How a nanobody's side chains meet an edge of a small heat shock protein

The target is an SHSP domain-containing protein from Pyrodictiaceae, and the chain shown may be a single domain of it. The binder is a nanobody, a single antibody domain that reaches its target mainly through three loops, CDR1 to CDR3. It covers a surface built around the target's stretch from Ala122 to Val127, which begins in a loop and continues as a strand. Beside this lies a second patch, from Thr67 to Glu71, with Ala74 a little further on. The first stretch offers exposed backbone and small or greasy side chains, along with the positive charge of Arg126. The second offers backbone and the negative charge of Glu71.

Every structure and every binding effect described here is computed, not measured. Residues are numbered in order along each chain, so the binder's numbers differ from standard antibody schemes.

Target sequence: MSVYEDIRRRLERLRERIVREIDQAFSEMEEVMRLSWSPDGSIQPLYTMYEYPDRYIVLVDLAAADTSSLEVKATETRLVIEARLEREVSFSDLYGTSLGRSVTFRHYRHELPLPPDADPSAISVRVRPNKIVEIIIPKRRQ

Starting binder sequence: QVQLVESGGGLVQPGRSLRLSCAASGYLLRLSVTAWYRQAPGKQRELVASINNYGDTNYADSVKGRFTISRDNGKNTVYLQMNSLKPEDTAVYYCNVGYNDYWGQGTQVTVSS

In silico complex, binder last:
């Protein structure tokens, strides 16, 4: 119970912080995004990792993703998250701004390091309402 | 929200077969380790079989060769096929996903003549 309430509150703060940071950086990013085309159409999802005594929980915001296409792959040291978008979306559609309208994306992709005590063989994945994905990674004993 | 529903238990004679099902909502079983456990009266809950997100399976020694764990990703369901049942297999069987503390209600399997 309390773990889920803490995760919900942290996710809400993360969303608010990320929106503010993106708004503040849009003028700086507009030049790069407008002039650079993303040939593979990939974007990094918003995410955070929480550490608990017996596990790690990675929360990933996969808004507009086709969750049937979700892939979560782990090695001893890396976690890779991929999912297709339901359709091409513009930068402005994802972040609620008119900046970057000409930049489109087709899939999410992100790779993050796993802590050395994470056990990639025992991963479980839960999809919450509104396309929030929980990736639960137990710690190895010792 | 998260729900695990075990089914397929019952009373059977020794030597017969049963197939248990674990239907999940909330979890993507194709990306999650899933396991069957069982608990007989007065005994500790023990692992029977597991299948991970890579398709690797493991079995308790007492059930190897008789039980098979499998997964239907389209139905988000994990199965336990139990052949050549013995009275010693009598227990409540539980489905579990990952290392979380969530457990279903279980399904009773009774093997007796």

In the starting model, CDR1 does most of the work. Gly26, Leu28 and Val33 pair with the target backbone through their own backbones, while Arg30 reaches Glu71. Each variant below is compared with the parent sequence, meaning the best design up to that point.

The first variant has proline in place of Leu28, in CDR1. Leu28 forms a backbone-to-backbone hydrogen bond with the target's Val125, and its side chain rests against Val127. Predicted affinity falls sharply, and the parent sequence stays as it was. The model finds no reliable placement for the new residue. Proline's ring restricts the backbone and limits its hydrogen bonding, which probably disturbs the pairing with Val125.

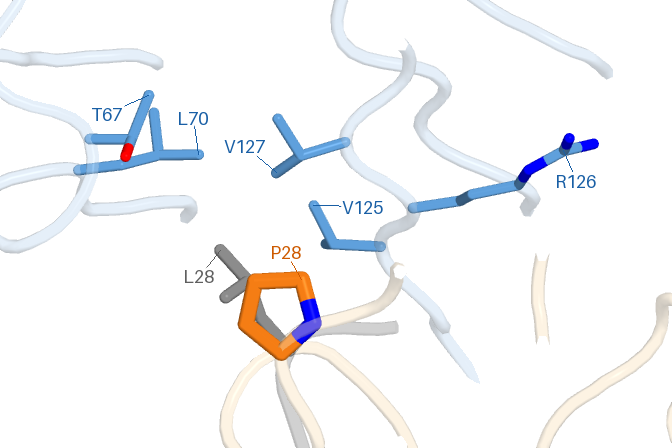
Proline in place of Leu28, laid onto the earlier pose, with the old side chain gray, the new one orange and the target's Thr67, Leu70, Val125, Arg126 and Val127 blue. Only one of the repeated predictions is pictured each time, with dashes for its possible hydrogen bonds; only those that persist from model to model count as bonds in the text.

Next comes proline in place of Leu31, further along CDR1, where leucine's greasy side chain sits against the target's Leu70 and Val125. This variant also ranks far worse, so the parent sequence is kept. Again no dependable pose emerges. A likely reason is that proline's rigid ring suits this stretch of CDR1 poorly and fills the greasy spot less well than leucine.

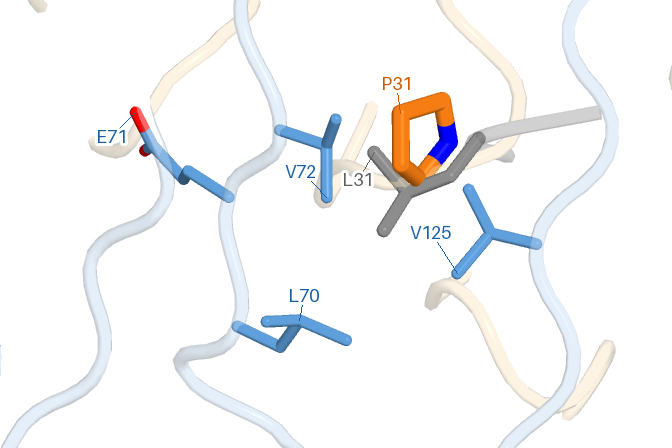
Proline in place of Leu31, near the target's Leu70, Glu71, Val72 and Val125.

Three CDR1 changes are then made together: tryptophan in place of Tyr27, valine in place of Ser32 and leucine in place of Val33. Tyr27 lies against the target's Ser124 and Arg126. Ser32 touches Ser124, and its side chain hydrogen-bonds to the backbone of Val125. Val33 touches Ala122 and pairs backbone to backbone with Ile123. The modelled interface deteriorates badly, and the parent sequence is unchanged. The new contacts can't be read with confidence. Valine's side chain can't form serine's hydrogen bond, which may contribute, but the three effects are not separated.

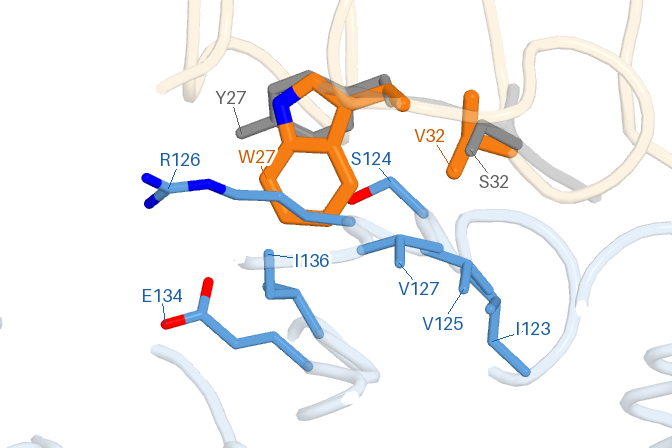
Tryptophan in place of Tyr27 and valine in place of Ser32, laid onto the earlier pose, near the target's Ile123, Ser124, Val125, Arg126, Val127, Glu134 and Ile136.

Another combination has leucine in place of Tyr27, valine in place of Leu31 and lysine in place of Tyr99. Tyr99, in CDR3, rests on the target's Ala122, while the other two residues hold the contacts already described. Predicted binding is much weaker, and the parent sequence carries on. With no settled pose, the blame can't be assigned. All three changes give up aromatic or greasy surface, which is a plausible shared weakness.

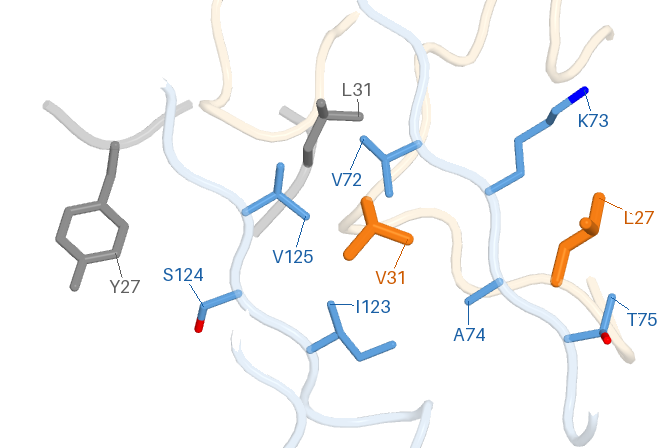
Valine in place of Leu31 and leucine in place of Tyr27, near the target's Val72, Lys73, Ala74, Thr75, Ile123, Ser124 and Val125.

The next variant puts glutamate in place of Tyr27, tyrosine in place of Leu28 and isoleucine in place of Tyr99. Tyr27 touches the target's Arg126, Leu28 touches Val127, and Tyr99 touches Ala122. The variant ranks far worse and is set aside. Glutamate's negative charge might seem a good match for Arg126, yet any such attraction does not rescue the combination. The model gives no trustworthy new contacts, so the cause stays open.

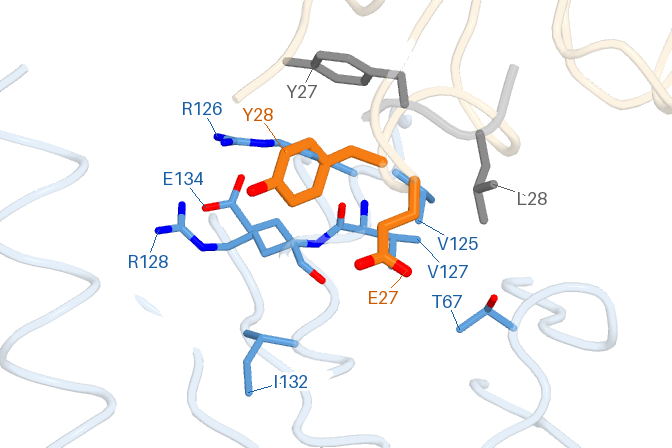
Tyrosine in place of Leu28 and glutamate in place of Tyr27, laid onto the earlier pose, near the target's Thr67, Val125, Arg126, Val127, Arg128, Ile132 and Glu134.

Now a single change in CDR3: glutamine in place of Gly98. The glycine makes only slight contact with the target's Ala122 and Ser124. Predicted affinity drops a long way, and the parent sequence holds its place. No confident arrangement is found for glutamine. Glycine has no side chain, so the likely problem is bulk where the interface has little room for it.

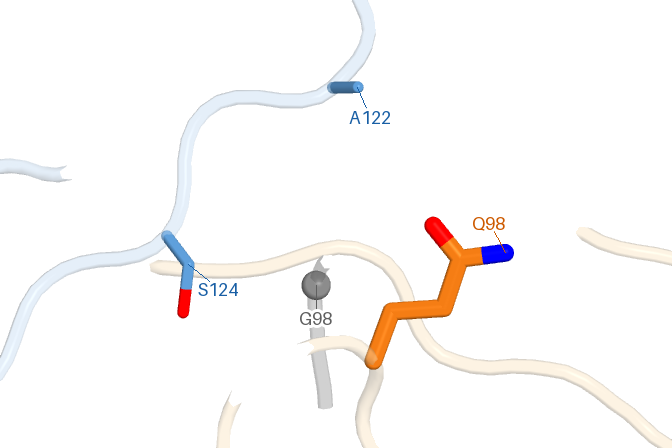
Glutamine in place of Gly98, near the target's Ala122 and Ser124.

Three changes follow across two loops: leucine in place of Arg30, tryptophan in place of Asn52 and leucine in place of Tyr54. Arg30 forms a salt bridge with the target's Glu71, and its side chain hydrogen-bonds to the backbone of Thr67, Ser68 and Leu70. In CDR2, Asn52 lightly touches Ser121, and the side chain of Tyr54 hydrogen-bonds to the backbone of Ala74. Predicted binding is far weaker, so the parent sequence remains. Leucine can't replace arginine's charge or its hydrogen bonds, a probable contributor, though the variant does not isolate it.

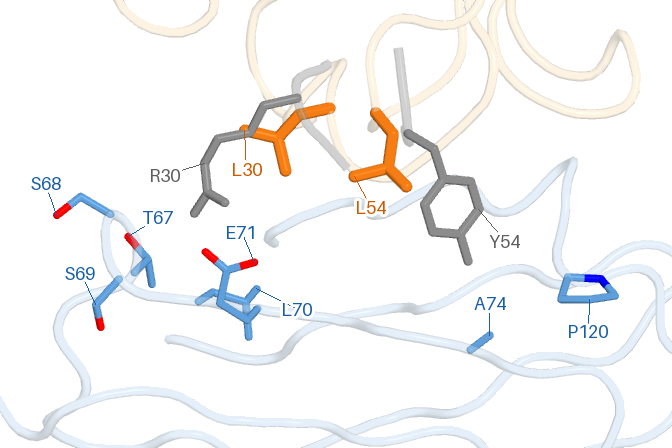
Leucine in place of Arg30 and of Tyr54, laid onto the earlier pose, near the target's Thr67, Ser68, Ser69, Leu70, Glu71, Ala74 and Pro120.

Position 54 is then changed alone, with histidine in place of Tyr54. The tyrosine's recorded contact is its side-chain hydrogen bond to the backbone of the target's Ala74. Here predicted affinity rises, and the histidine variant becomes the new parent sequence. His54 keeps that hydrogen bond and also rests on Ser121. Its neighbor Asn53 gains side-chain hydrogen bonds to the backbone of Pro120 and Ile123, although Tyr99 loses its contact with Ala122. Histidine is smaller than tyrosine but still polar, which may let CDR2 sit better here.

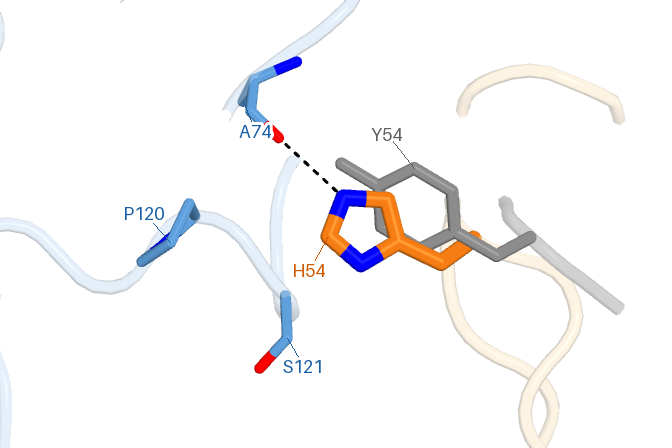
Histidine in place of Tyr54, near the target's Ala74, Pro120 and Ser121.

Working from that parent, the next variant has lysine in place of Val33, asparagine in place of His54 and aspartate in place of Asn100. Val33 touches the target's Ala122 and pairs with the backbone of Ile123, His54 has the contacts just described, and Asn100 has no steady contact. The variant ranks better, and all three changes are carried forward. Lys33 keeps both of valine's contacts. Asn54 only grazes Pro120 and Ser121, giving up the bond to Ala74. Asp100 comes lightly against Arg55, where opposite charges may help. The contacts do not show which change brings the gain.

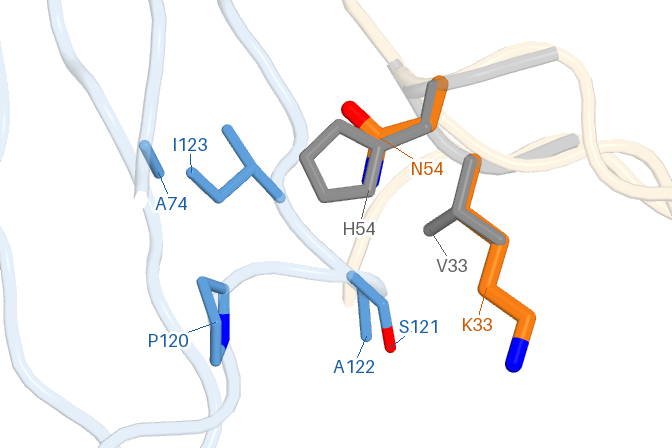
Lysine in place of Val33 and asparagine in place of His54, near the target's Ala74, Pro120, Ser121, Ala122 and Ile123.

In CDR2, glutamate now stands in place of Asn53. In the current parent, the side chain of Asn53 hydrogen-bonds to the backbone of the target's Pro120, Ala122 and Ile123, and it also rests on Ser121 and Ile123. The modelled interface deteriorates, so asparagine stays. Glutamate still rests on Ser121 and Ile123, but all three hydrogen bonds are gone. Its longer, charged side chain is probably a poor substitute for asparagine's compact, neutral one.

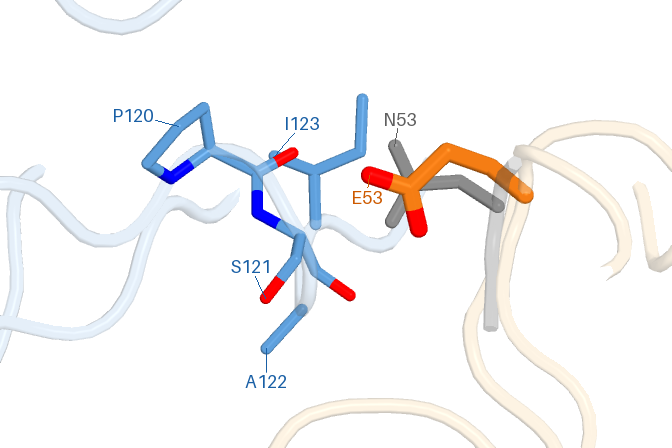
Glutamate in place of Asn53, near the target's Pro120, Ser121, Ala122 and Ile123.

A variant spanning all three loops has phenylalanine in place of Ser32, threonine in place of Asn52 and tryptophan in place of Tyr102. Ser32 bonds to the backbone of the target's Val125. In this parent, the side chain of Asn52 hydrogen-bonds to the backbone of Ser121, and Tyr102 hydrogen-bonds to Arg126. The result ranks far worse and is not kept. No reliable pose replaces the old one. Phenylalanine is bulky and can't form serine's hydrogen bond, a likely difficulty, but the other changes may matter as much.

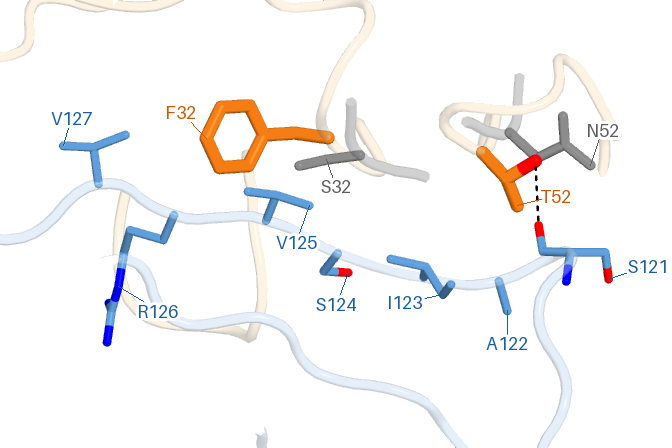
Phenylalanine in place of Ser32 and threonine in place of Asn52, near the target's Ser121, Ala122, Ile123, Ser124, Val125, Arg126 and Val127.

Next, tyrosine takes the place of Leu31, valine that of Gly98 and serine that of Asp100. Leu31 rests on the target's Leu70 and Val125, Gly98 grazes Ser124, and Asp100 grazes Arg55. Predicted binding is weaker, and the parent sequence stands. Tyr31 keeps Val125 and adds Glu71 and Val72, but leaves Leu70. Val98 still only grazes Ser124, and Ser100 has no steady contact. Nearby, Tyr27 no longer touches Val125 or Ile136, and Arg30 loses its hydrogen bond to the backbone of Ser68. These losses fit the result without showing which change causes them.

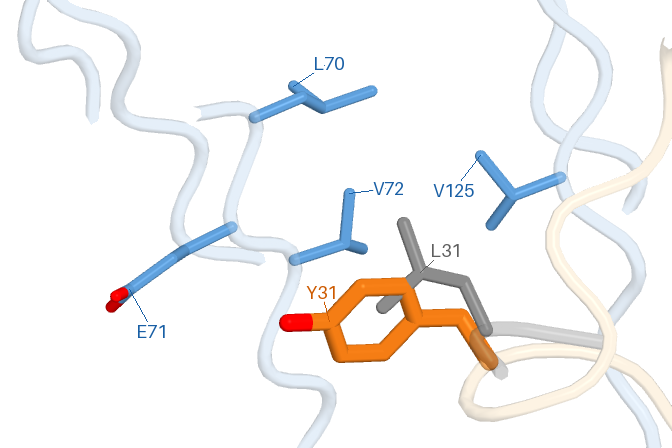
Tyrosine in place of Leu31, near the target's Leu70, Glu71, Val72 and Val125.

The same tyrosine in place of Leu31 is then modelled alone, with Gly98 and Asp100 left as they are. The leucine it replaces touches the target's Leu70 and Val125. Predicted affinity falls by a large margin, and leucine is retained. Tyr31 touches Glu71, Val72 and Val125, and its side chain hydrogen-bonds to the backbone of Leu70. Even so, Arg30 loses its bonds to the backbone of Ser68 and Leu70, and Tyr27 loses Ile136. The bulkier ring probably disturbs its neighbors more than its own contacts repay. This change is therefore enough to do harm without the other two.

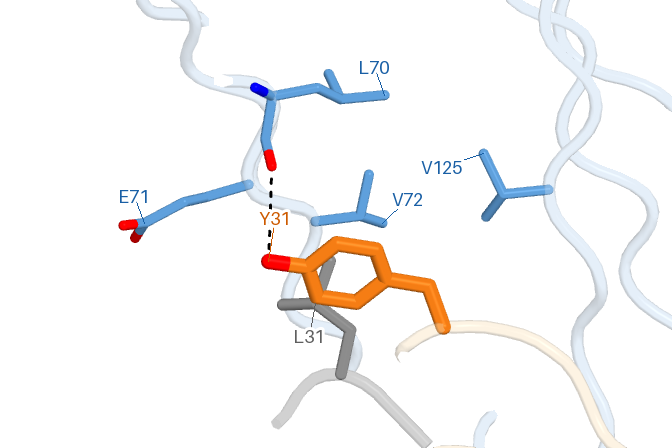
Tyrosine in place of Leu31, modelled as a single change, near the target's Leu70, Glu71, Val72 and Val125.

Three more CDR1 changes come together: aspartate in place of Gly26, lysine in place of Tyr27 and isoleucine in place of Leu31. Gly26 pairs backbone to backbone with the target's Val127. Tyr27 now lies against Ser124, Val125, Arg126 and Ile136, and Leu31 against Leu70 and Val125. The variant ranks far worse, leaving the parent sequence in place. The new contacts are not defined. Lysine brings positive charge close to Arg126, a plausible source of repulsion, but the separate effects remain unknown.

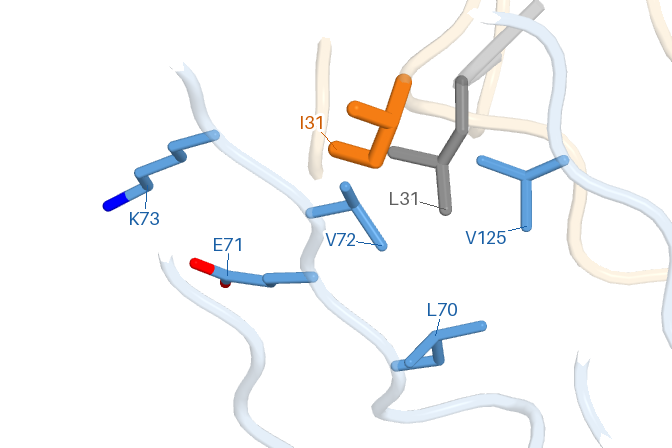
Isoleucine in place of Leu31, near the target's Leu70, Glu71, Val72, Lys73 and Val125.

Arg30 is next changed alone, to tyrosine. In the parent, the arginine forms its salt bridge with the target's Glu71, and its side chain hydrogen-bonds to the backbone of Ser68 and Leu70. Predicted binding is much weaker, and arginine is kept. Tyrosine finds no settled position. It can hydrogen-bond but carries no positive charge to match Glu71, which is the likeliest reason.

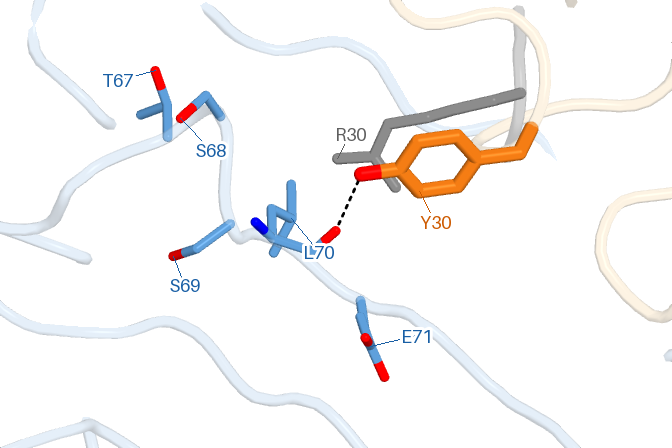
Tyrosine in place of Arg30, near the target's Thr67, Ser68, Ser69, Leu70 and Glu71.

At the start of CDR1, methionine now stands in place of Gly26, whose backbone pairs with that of the target's Val127. Predicted affinity falls steeply, so glycine stays. Met26 keeps the backbone bond and adds contacts with Arg126 and Arg128. Over in CDR2, however, Asn52 and Asn53 stop touching Ser121, and Asn53 loses its hydrogen bond to the backbone of Pro120. The added bulk probably shifts how the binder sits, costing more than the new contacts bring.

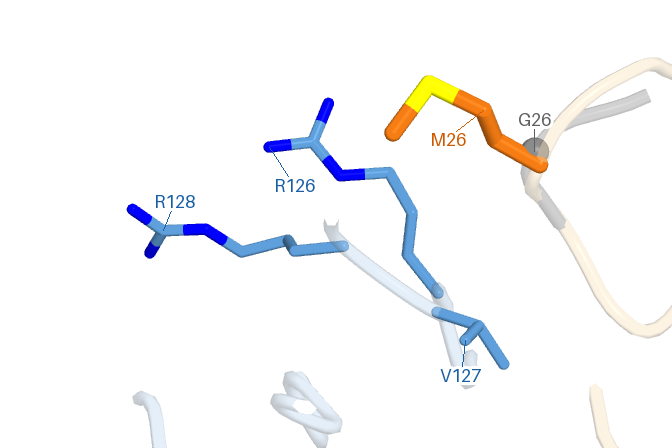
Methionine in place of Gly26, near the target's Arg126, Val127 and Arg128.

One more combination has aspartate in place of Leu31, glutamate in place of Ser32 and leucine in place of Gly98. Leu31 rests on the target's Leu70 and Val125, Ser32 bonds to the backbone of Val125, and Gly98 grazes Ser124. The modelled interface deteriorates severely, and the parent sequence is unchanged. No dependable pose is found. Aspartate puts a negative charge in a greasy spot near Glu71, a probable fault, though the other two changes could share the blame.

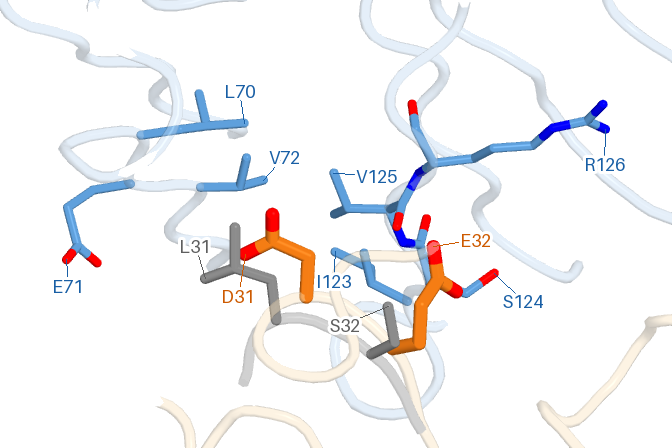
Aspartate in place of Leu31 and glutamate in place of Ser32, laid onto the earlier pose, near the target's Leu70, Glu71, Val72, Ile123, Ser124, Val125 and Arg126.

The best design overall is therefore the parent sequence with Lys33, Asn54 and Asp100. It ranks better than the starting binder, and its modelled interface carries moderate confidence. Tyr99 now touches the target's Asp54, Arg55 and Pro138, and hydrogen-bonds to Asp54.

Final binder sequence: QVQLVESGGGLVQPGRSLRLSCAASGYLLRLSKTAWYRQAPGKQRELVASINNNGDTNYADSVKGRFTISRDNGKNTVYLQMNSLKPEDTAVYYCNVGYDDYWGQGTQVTVSS

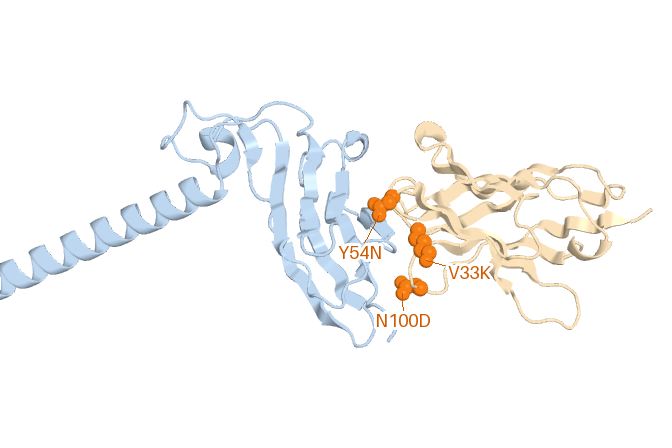
The whole final complex, with the target pale blue, the binder pale orange and the side chains that differ from the start shown as orange spheres.

What this target wants, as far as the predictions go, is a CDR1 that lies along its backbone from Ile123 to Val127. They favor glycine at 26, since methionine alone ranks far worse, and they disfavor proline at 28. At 30 they favor a long, positively charged side chain to meet Glu71, because tyrosine alone is a poor replacement. At 31 they favor leucine; proline and tyrosine each fail alone, while valine, isoleucine and aspartate appear only in losing combinations.

Tyr27 and Ser32 also look worth keeping, with less certainty, because their replacements were only modelled alongside other changes. The same caution covers Asn52, Tyr99 and Tyr102. Position 33 accepts lysine, provided the backbone pairing with Ile123 remains.

In CDR2, the predictions favor a compact, neutral, hydrogen-bonding side chain at 53, where asparagine outranks glutamate. At 54 they favor a polar residue smaller than tyrosine: histidine helps alone, and asparagine belongs to a better-ranked combination. In CDR3, they favor glycine at 98, where glutamine alone does serious harm. Aspartate at 100 is a reasonable choice near Arg55, though its own share of the gain is unproven.

The main things to avoid are proline or extra bulk in CDR1, the loss of Arg30's charge, and the assumption that a new contact must pay for itself. Tyr31 and Met26 both gain contacts in the model, yet both rank far worse as neighboring contacts disappear.